# Design review: a nanobody against a bacterial Rieske domain protein

The target was a bacterial Rieske domain-containing protein, and the binder was a 115-residue nanobody.

Target sequence: MAGFVPVLTTPELGPGEMREVHAHGRDLLLVNVGQTYYALDARCPDDGTNLAREGRLTGTVLLCPRDDSAFEVRTGERLAPAGRPPLGRYAIRVEENTIAVGPRLS

Starting design: EVQLVESGGGLVQAGESLRLSCAASGSISSILLVGWYRQPPGKQREGVAAILKSGTAFYAESVKGRFAISKANAKNTVYLQMNSLRPEDTAVYYCKVIGRRSDYWGQGTQVTVSS

Predicted starting complex, target first:
């Protein structure tokens, strides 16, 4: 299938963990919430903060500590502040413990 | 430094209400999020509700429509109003503050809902 790039194995990303990965020529954030994986832009769109290093994850909410931005990791949607860009979201597949990142969804 | 004191727990009958309070000492401006978590007997701790600095609130699906989180900035206090309580809401409830550099947990307050 078009455009899926293996980036990690499932043991390398436990529940509640985040990790920066590289796929499709860009730095992305991989997040494990429960037993579901999500891929997002790794950088806050407001100030470029690397969310894989500096972000604070609680449940499904990803916080940027530098500008008080908050994002829903399951959708990439911005939760606060209103009227600013969301994070890009990317397709994920998991096959035999291999996590692969596909095309941008939003 | 931030210190957290929870209160308001207790024993109630199913269908009744409780209001939990989490009073924070220290600088409220360094706080990114305040949340309530619970640990039911024999189970892992789970998120219940959270409120951002902006006032935006989030809820676990199991409590939506029954619980409401709010804050009183003048008192450095976050509240959890728990309505229509069920026996499955029985747990130790913890307040958590997520700051820029550190997380802080309260000591917990027991909520017991009898049928």
């Amino acid at each position: 299938m078009a455009g899926f790039v293996p980036v990690l194995t499932t043991p390398e990303l436990g529940p509640g963990e985040m990790r920066e990965v590289h796929a499709h020529g860009r730095d992305l954030l991989l997040v494990n919430v429960g037993q579901t994986y999500y891929a997002l832009d790794a950088r806050c769109p407001d100030d470029g903060t690397n969310l894989a290093r500096e972000g604070r994850l609680t449940g499904t909410v990803l916080l940027c500590p530098r500008d008080d931005s908050a994002f829903e990791v399951r959708t990439g949607e911005r939760l606060a502040p209103a009227g600013r860009p969301p994070l890009g979201r990317y397709a994920i597949r998991v096959e035999e413990n291999t996590i692969a990142v596909g095309p941008r969804l939003s | 430094e931030v210190q957290l004191v929870e209160s308001g727990g207790g024993l109630v009958q199913a269908g009744e209400s409780l209001r939990l309070s989490c009073a924070a000492s220290g600088s409220i401006s360094s706080i990114l999020l305040v949340g309530w978590y619970r640990q039911p007997p024999g189970k892992q701790r789970e998120g219940v509700a959270a409120i951002l600095k902006s006032g935006t609130a989030f809820y676990a699906e199991s409590v939506k429509g029954r619980f409401a989180i709010s804050k009183a900035n003048a008192k450095n206090t976050v509240y959890l109003q728990m309505n229509s309580l069920r026996p499955e809401d029985t747990a130790v409830y913890y307040c958590k503050v997520i700051g820029r550099r550190s997380d802080y947990w309260g000591q917990g307050t027991q909520v017991t809902v009898s049928s």

Residues are numbered sequentially along each chain, not by an antibody scheme. All structures and binding effects here were computed, not measured.

The starting design sat against several target strands and their neighboring loops. In CDR1, L32 lay against target P65, and L33 against target T58 and L63. In CDR2, L52 met target A70, while F58 covered target V61 and L79. In CDR3, I98 rested on target R56, T58 and L63, and that same arginine made a hydrogen bond with the G99 backbone and a salt bridge with D103. Framework Y37 was hydrogen-bonded to target T58.

Each round changed binder residues in the parent, meaning the best design up to that point.

## Round 1

L52->Y/F58->Y was flagged as probably binding more loosely than the parent, which was kept. These CDR2 residues had faced nonpolar surface, L52 at target A70 and F58 at target V61 and L79. The variant had no reliable pose, so its contacts could not be read. Burying hydroxyl groups without partners may have been costly, but neither tyrosine was tested alone.

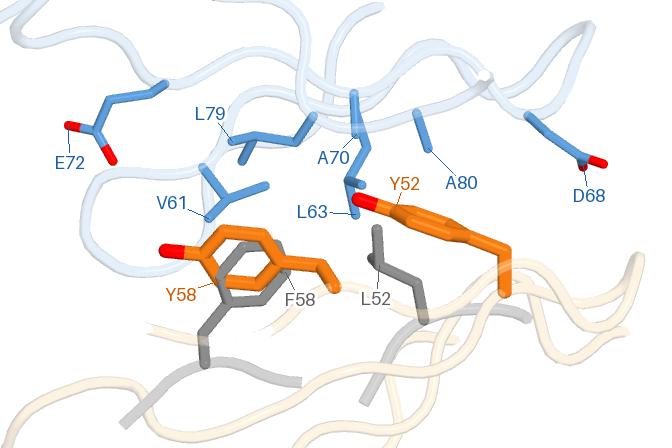
L52->Y/F58->Y near target V61, A70 and L79, with old side chains in gray, new ones in orange and target residues in blue. Each close-up shows one of several predicted models, with close polar atoms joined by dashes; the discussion ignores those that don't recur across predictions.

## Round 2

For F58->L/I98->V, predicted affinity rose sharply, and the variant became the parent. Both side chains became smaller while staying hydrophobic. Binder L58 kept target L79 but gave up V61, and V98 retained the isoleucine's contacts with target R56, T58 and L63. Binder L32 also gained contact with target R56. Less bulk may have let the nanobody seat better, though the credit belonged to the pair.

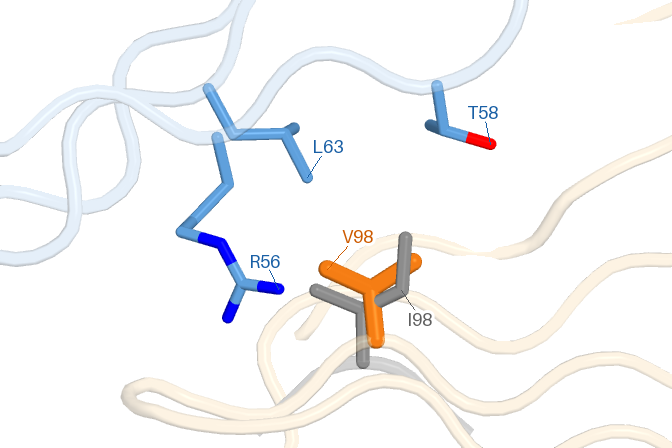
I98->V beside target R56, T58 and L63.

## Round 3

With L58->Y/S102->H, predicted binding went down steeply, and the parent stood. Binder L58 had rested on target L79, while S102 in CDR3 only grazed target R56. No dependable pose emerged. Tyrosine at binder position 58 had now appeared in two losses, consistent with a poor fit for a large, polar-tipped ring, although each time it had company.

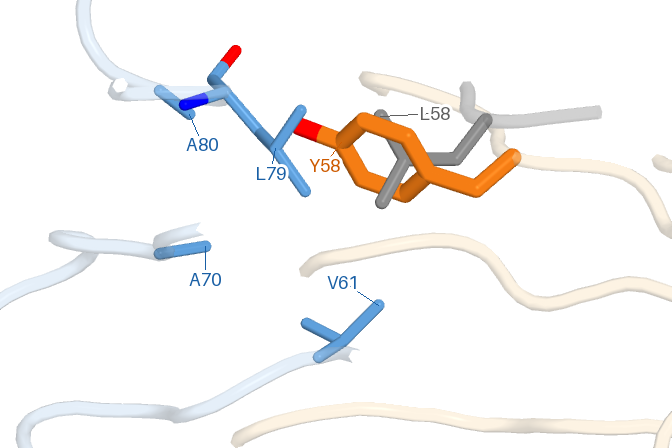
L58->Y near target V61, A70, L79 and A80.

## Round 4

The L52->F/R100->K variant showed a large predicted loss relative to the parent and was dropped. Where leucine had met target A70, F52 also reached V61, L63 and A80. In CDR3, K100 preserved the arginine's backbone hydrogen bond to target R56 and its contact with P65. Binder L33 lost target T58, but the contacts did not readily explain so large a fall.

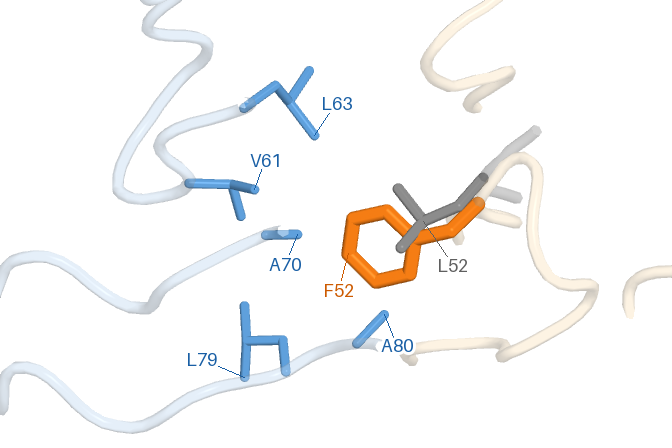
L52->F among target V61, L63, A70, L79 and A80.

## Round 5

Under L32->Y/G99->Y, modelled binding was badly impaired, so neither change was kept. Binder L32 had fitted against target R56, L63 and P65, and the G99 backbone had bonded to R56. The variant could not be placed with confidence. Two large rings so near the same arginine plausibly crowded the interface.

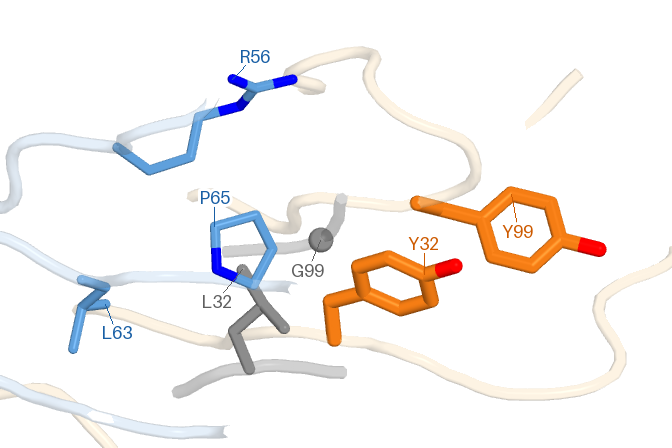
L32->Y/G99->Y near target R56, L63 and P65.

## Round 6

L32->D/D103->H probably bound far more weakly than the parent, and it was set aside. Aspartate put a charge where leucine had covered target L63, P65 and R56. Histidine removed the carboxylate that had paired with R56. Either could have been damaging, and without a trustworthy pose the two could not be told apart.

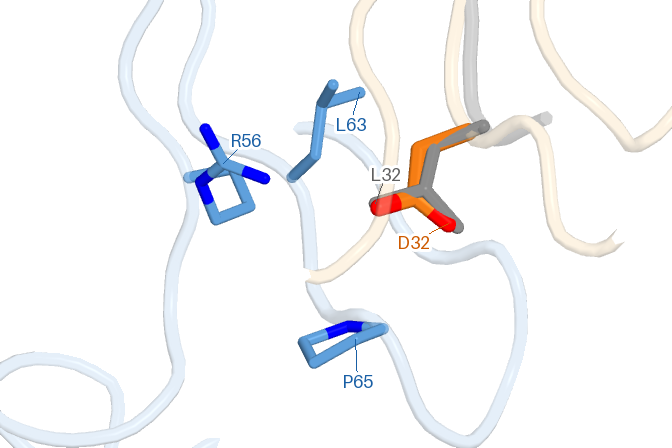
L32->D near target R56, L63 and P65, with the variant laid onto the parent's pose.

## Round 7

The affinity prediction for R100->F/R101->P was far down, leaving the parent in place. Binder R100 had touched target P65 and bonded to R56 through its backbone, whereas R101 only brushed R56. No convincing pose was found. Proline restricts the backbone and lacks an amide hydrogen, so it may have distorted this stretch of CDR3, but the phenylalanine could also have contributed.

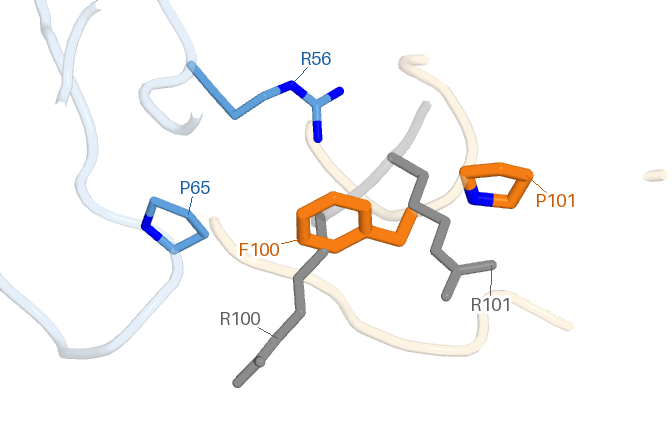
R100->F/R101->P near target R56 and P65.

## Round 8

For L32->F/L33->K, computed binding dropped heavily, and the changes were discarded. These CDR1 leucines had together covered target R56, T58, L63 and P65. The variant's placement was uncertain. A rigid ring may have fitted poorly at position 32, and lysine would have brought a charge against target L63, close to the already positive R56.

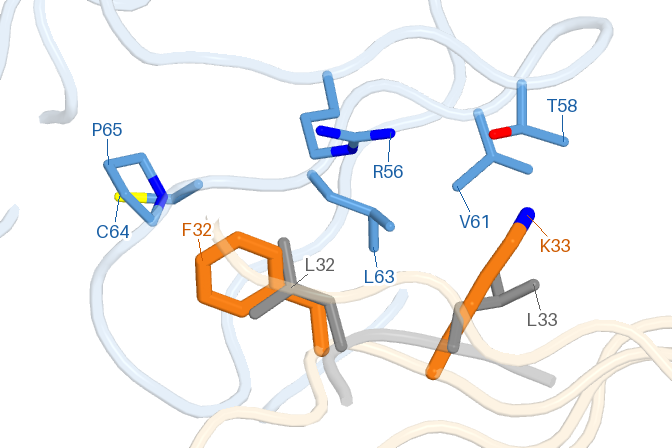
L32->F/L33->K near target R56, T58, L63 and P65.

## Round 9

The L33->K/G99->Q/R100->D variant was predicted to fall far short of the parent and was not retained. Binder L33 had lain on target T58 and L63, while G99 and R100 both held target R56 through their backbones. Again there was no reliable pose. The lysine shared with the previous round was a reasonable suspect, though the CDR3 changes prevented a firm assignment.

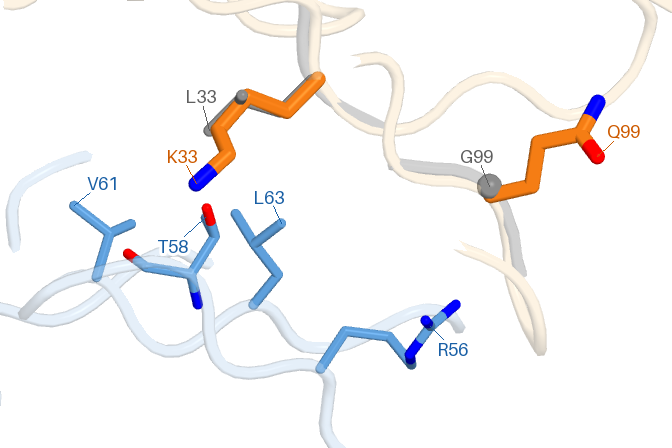
L33->K/G99->Q near target R56, T58 and L63, with the variant laid onto the parent's pose.

## Round 10

Under A57->L/R100->I, predicted binding improved, and both changes were carried forward. Position 57 in CDR2 made no lasting target contact before or after. Binder I100 kept the backbone bond to target R56 and the contact with P65, so neither required arginine. Removing a positive charge near target R56 may have helped, as might an indirect effect of L57, but the contacts alone did not explain the gain.

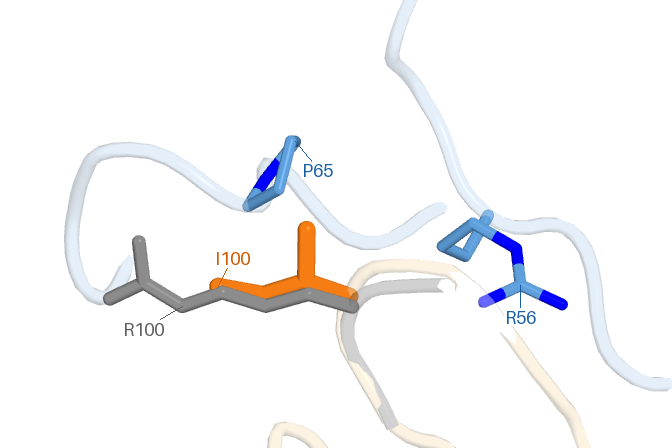
R100->I beside target R56 and P65.

## Round 11

K53->R/T56->D came out as probably tighter than the parent and replaced it. In CDR2, K53 had only skimmed target P65, D67 and D68. Arginine lay against D68, formed a salt bridge with it and hydrogen-bonded to the P65 backbone, a good use of a broad group with several hydrogen donors. Binder D56 settled on target A80, which threonine had scarcely reached.

These gains apparently outweighed losses elsewhere: binder L32 and V98 both let go of target L63, and I100 left target P65.

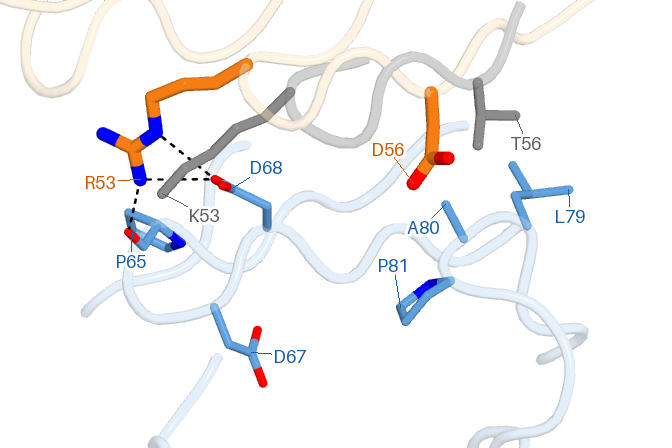
K53->R/T56->D near target P65, D67, D68 and A80.

## Round 12

With D56->I/I100->V, predicted affinity was down, and the parent was retained. Binder I56 kept target A80 and added P81, V100 preserved the backbone bond to target R56, and binder V98 regained target L63. The extra contacts therefore did not account for the result. The aspartate's polarity or the isoleucine's extra carbon may have mattered in ways they did not show.

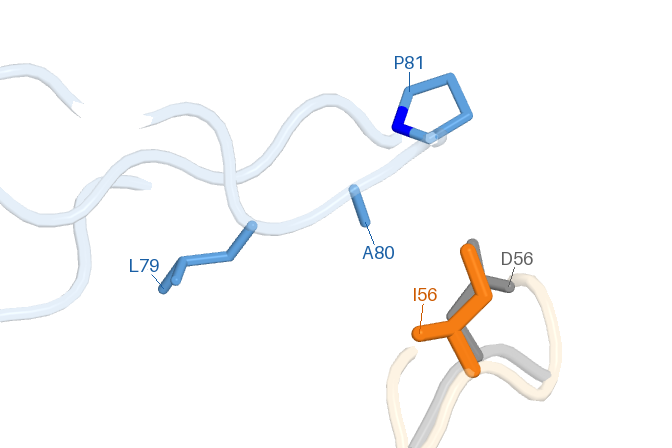
D56->I beside target L79, A80 and P81.

## Round 13

For L32->I/L58->M, binding was predicted to go down sharply, and the variant was dropped. Binder L32 had been touching target R56 and P65, and binder L58 had rested on target L79. Although both replacements were hydrophobic and similar in size to leucine, no credible pose remained. This suggested that side-chain shape mattered at one or both sites.

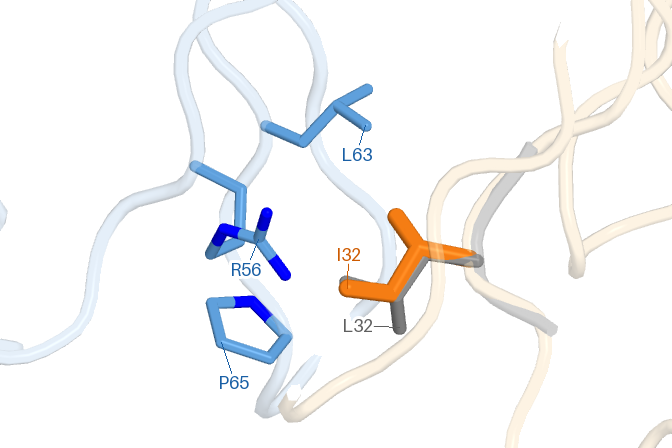
L32->I near target R56, L63 and P65, with the variant laid onto the parent's pose.

## Round 14

The result for D56->S/V98->I/I100->R was a large computed loss, so the parent stayed. Binder S56 hardly reached target A80, where aspartate had sat. I98 added target L63 to the valine's contacts with R56 and T58. R100 kept its backbone bond to target R56 and gained a hydrogen bond to the P65 backbone, while binder R53 switched from that backbone to the backbone of target D67.

Two of the changes restored starting residues, so the loss was consistent with rounds 2 and 10, though the serine could have shared the blame.

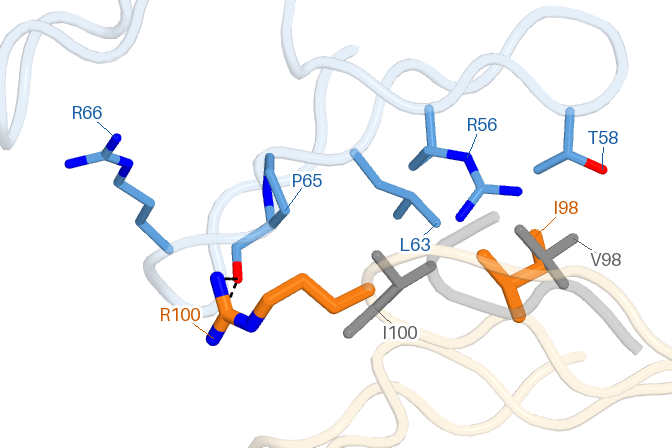
V98->I/I100->R near target R56, T58, L63 and P65.

## Round 15

Under I31->V/L52->F/G99->D, modelled binding improved, giving a new parent. Position 31 in CDR1 had no steady target contact either way. Binder L52 had by now only a light touch on the target, whereas F52 spread across target V61, L63, A70, L79 and A80. D99 kept the backbone bond to target R56 and added a potentially favorable negative charge, although no salt bridge appeared.

Binder L32 regained target L63, and binder D56 added contact with target P81 and a hydrogen bond to the A82 backbone. Binder Y37 lost its bond to target T58, and binder S54 eased away from target D68. The same phenylalanine had been part of a large loss in round 4, so any benefit from it seemed to depend on the accompanying residues.

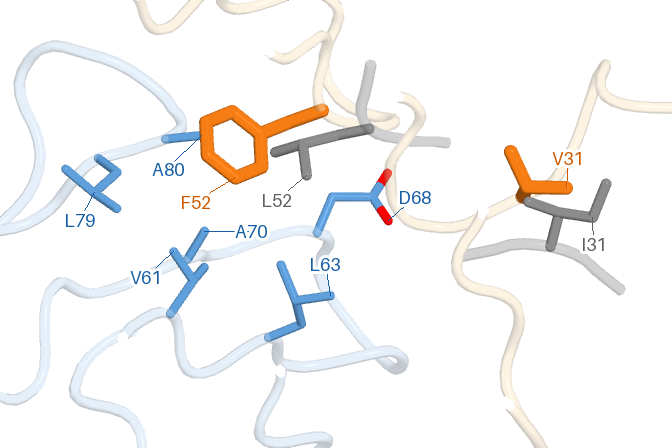
I31->V/L52->F, with target V61, L63, A70, L79 and A80.

## Round 16

F52->T/S54->Y was flagged as probably much looser than the parent and was not kept. Threonine was likely too small to cover the hydrophobic patch that F52 had spanned around target V61, L63 and A70. Tyrosine added bulk where S54 had only skirted target D68, A80 and P81. The model gave no dependable pose to check either explanation.

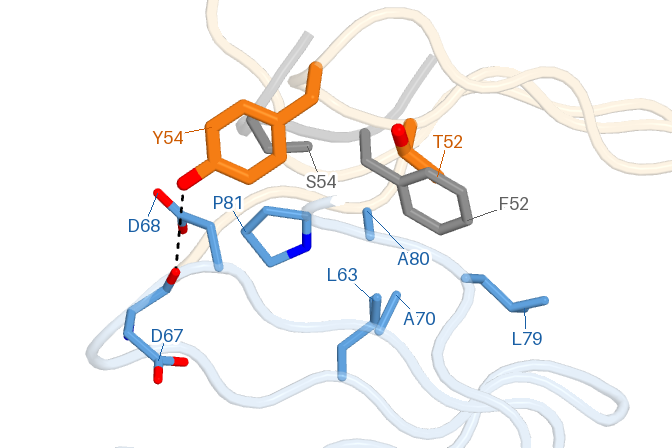
F52->T/S54->Y near target L63, D68, A70, A80 and P81.

## Round 17

Predicted affinity for F52->W/R101->D fell a long way, and the parent was unchanged. Tryptophan's larger ring system may not have fitted the patch between target V61 and A80 that F52 had occupied. Binder R101 had little contact with target R56, but reversing its charge could have altered CDR3. The variant's pose remained unresolved.

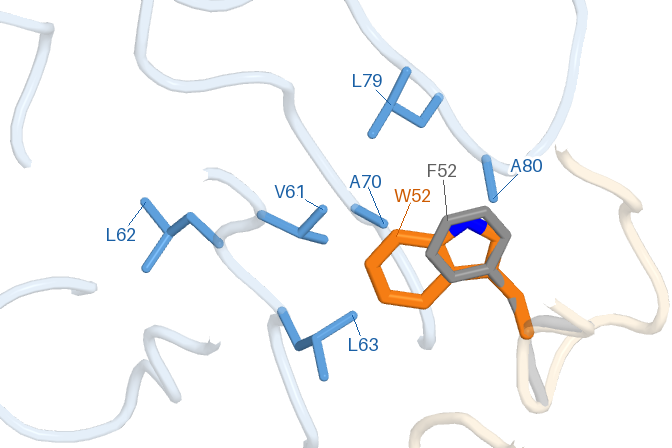
F52->W near target V61, L63, A70, L79 and A80, with the variant laid onto the parent's pose.

## Round 18

With F52->W/S102->D/D103->Y, expected binding went down heavily, and the changes were discarded. Tryptophan again replaced the ring on the hydrophobic patch. Tyrosine removed the carboxylate of binder D103, which had paired with target R56 and hydrogen-bonded to target T58. A new aspartate at position 102, where serine had only grazed R56, did not rescue the variant, and no reliable pose was obtained.

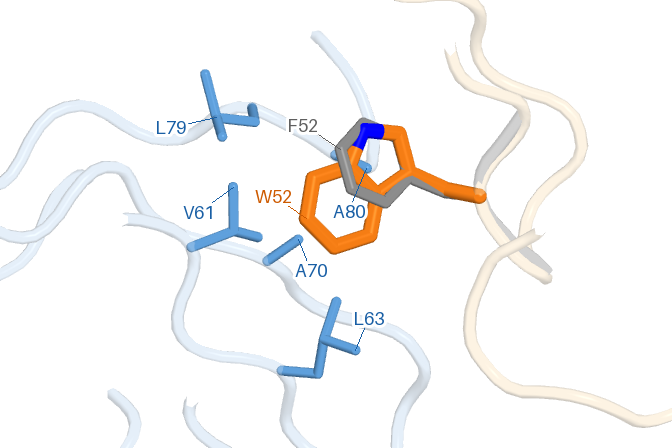
F52->W beside target V61, L63, A70, L79 and A80, with the variant overlaid on the parent's pose.

## Round 19

The S54->P/D103->S variant showed a large predicted loss, and the parent was kept. Proline might have bent CDR2 where S54 had lightly touched target D68, A80 and P81. Serine could not supply the salt bridge that binder D103 had made with target R56. As with every replacement of D103, the pose was uncertain, although that change was never made alone.

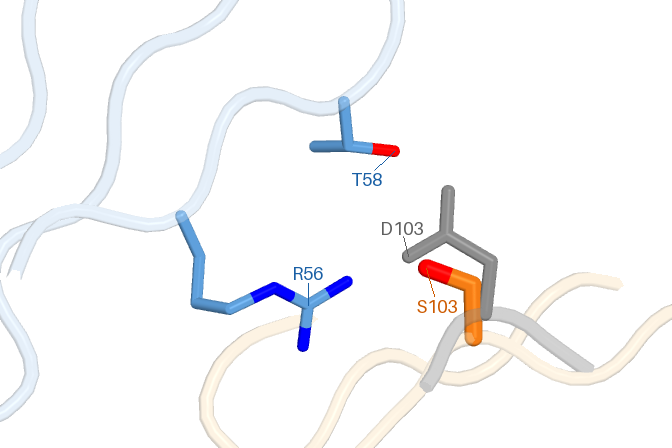
D103->S near target R56 and T58, with the variant laid onto the parent's pose.

## The best design

The round 15 variant was the best overall, with a confidently modelled interface and far better predicted binding than the start. It carried I31->V/L52->F/K53->R/T56->D/A57->L/F58->L/I98->V/G99->D/R100->I.

Final sequence: EVQLVESGGGLVQAGESLRLSCAASGSISSVLLVGWYRQPPGKQREGVAAIFRSGDLLYAESVKGRFAISKANAKNTVYLQMNSLRPEDTAVYYCKVVDIRSDYWGQGTQVTVSS

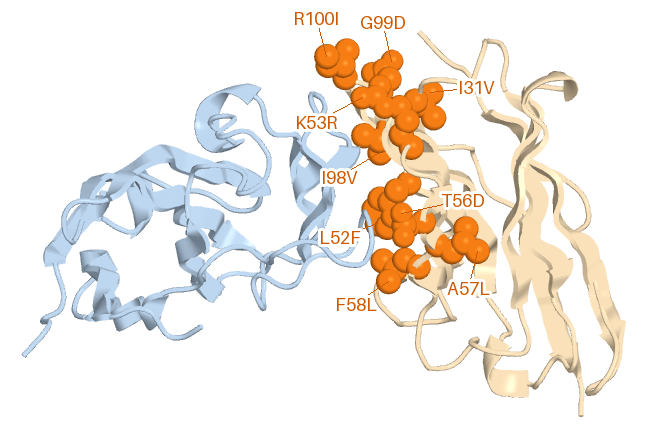
The whole final complex, with the target in pale blue, the binder in pale orange and side chains that differ from the start as orange spheres.

## What this target wants

The predictions favored a closely fitted hydrophobic core with polar anchors around it. Because changes always came in groups, the preferences at single positions remain inferences.

The core lay on target V61, L63, A70, L79 and A80. In the final setting, phenylalanine suited binder position 52, with leucines at 32, 33 and 58 and a compact valine at 98 around it. Binder I100 added nonpolar contact with target P65.

Target R56 was best served by backbone hydrogen bonds from binder positions 99 and 100 and a salt bridge from D103, which also joined binder K96 in bonding to target T58. In CDR2, the predictions favored arginine at 53, for target D68 and the P65 backbone, and aspartate at 56, for the target loop from A80 to A82.

They disfavored variants that replaced binder L32 or D103, or that placed lysine at 33, tyrosine or methionine at 58, tyrosine, tryptophan or threonine at 52, or proline at 54 or 101. Added contacts alone were a poor guide, since several variants gained them and were still predicted to bind more weakly.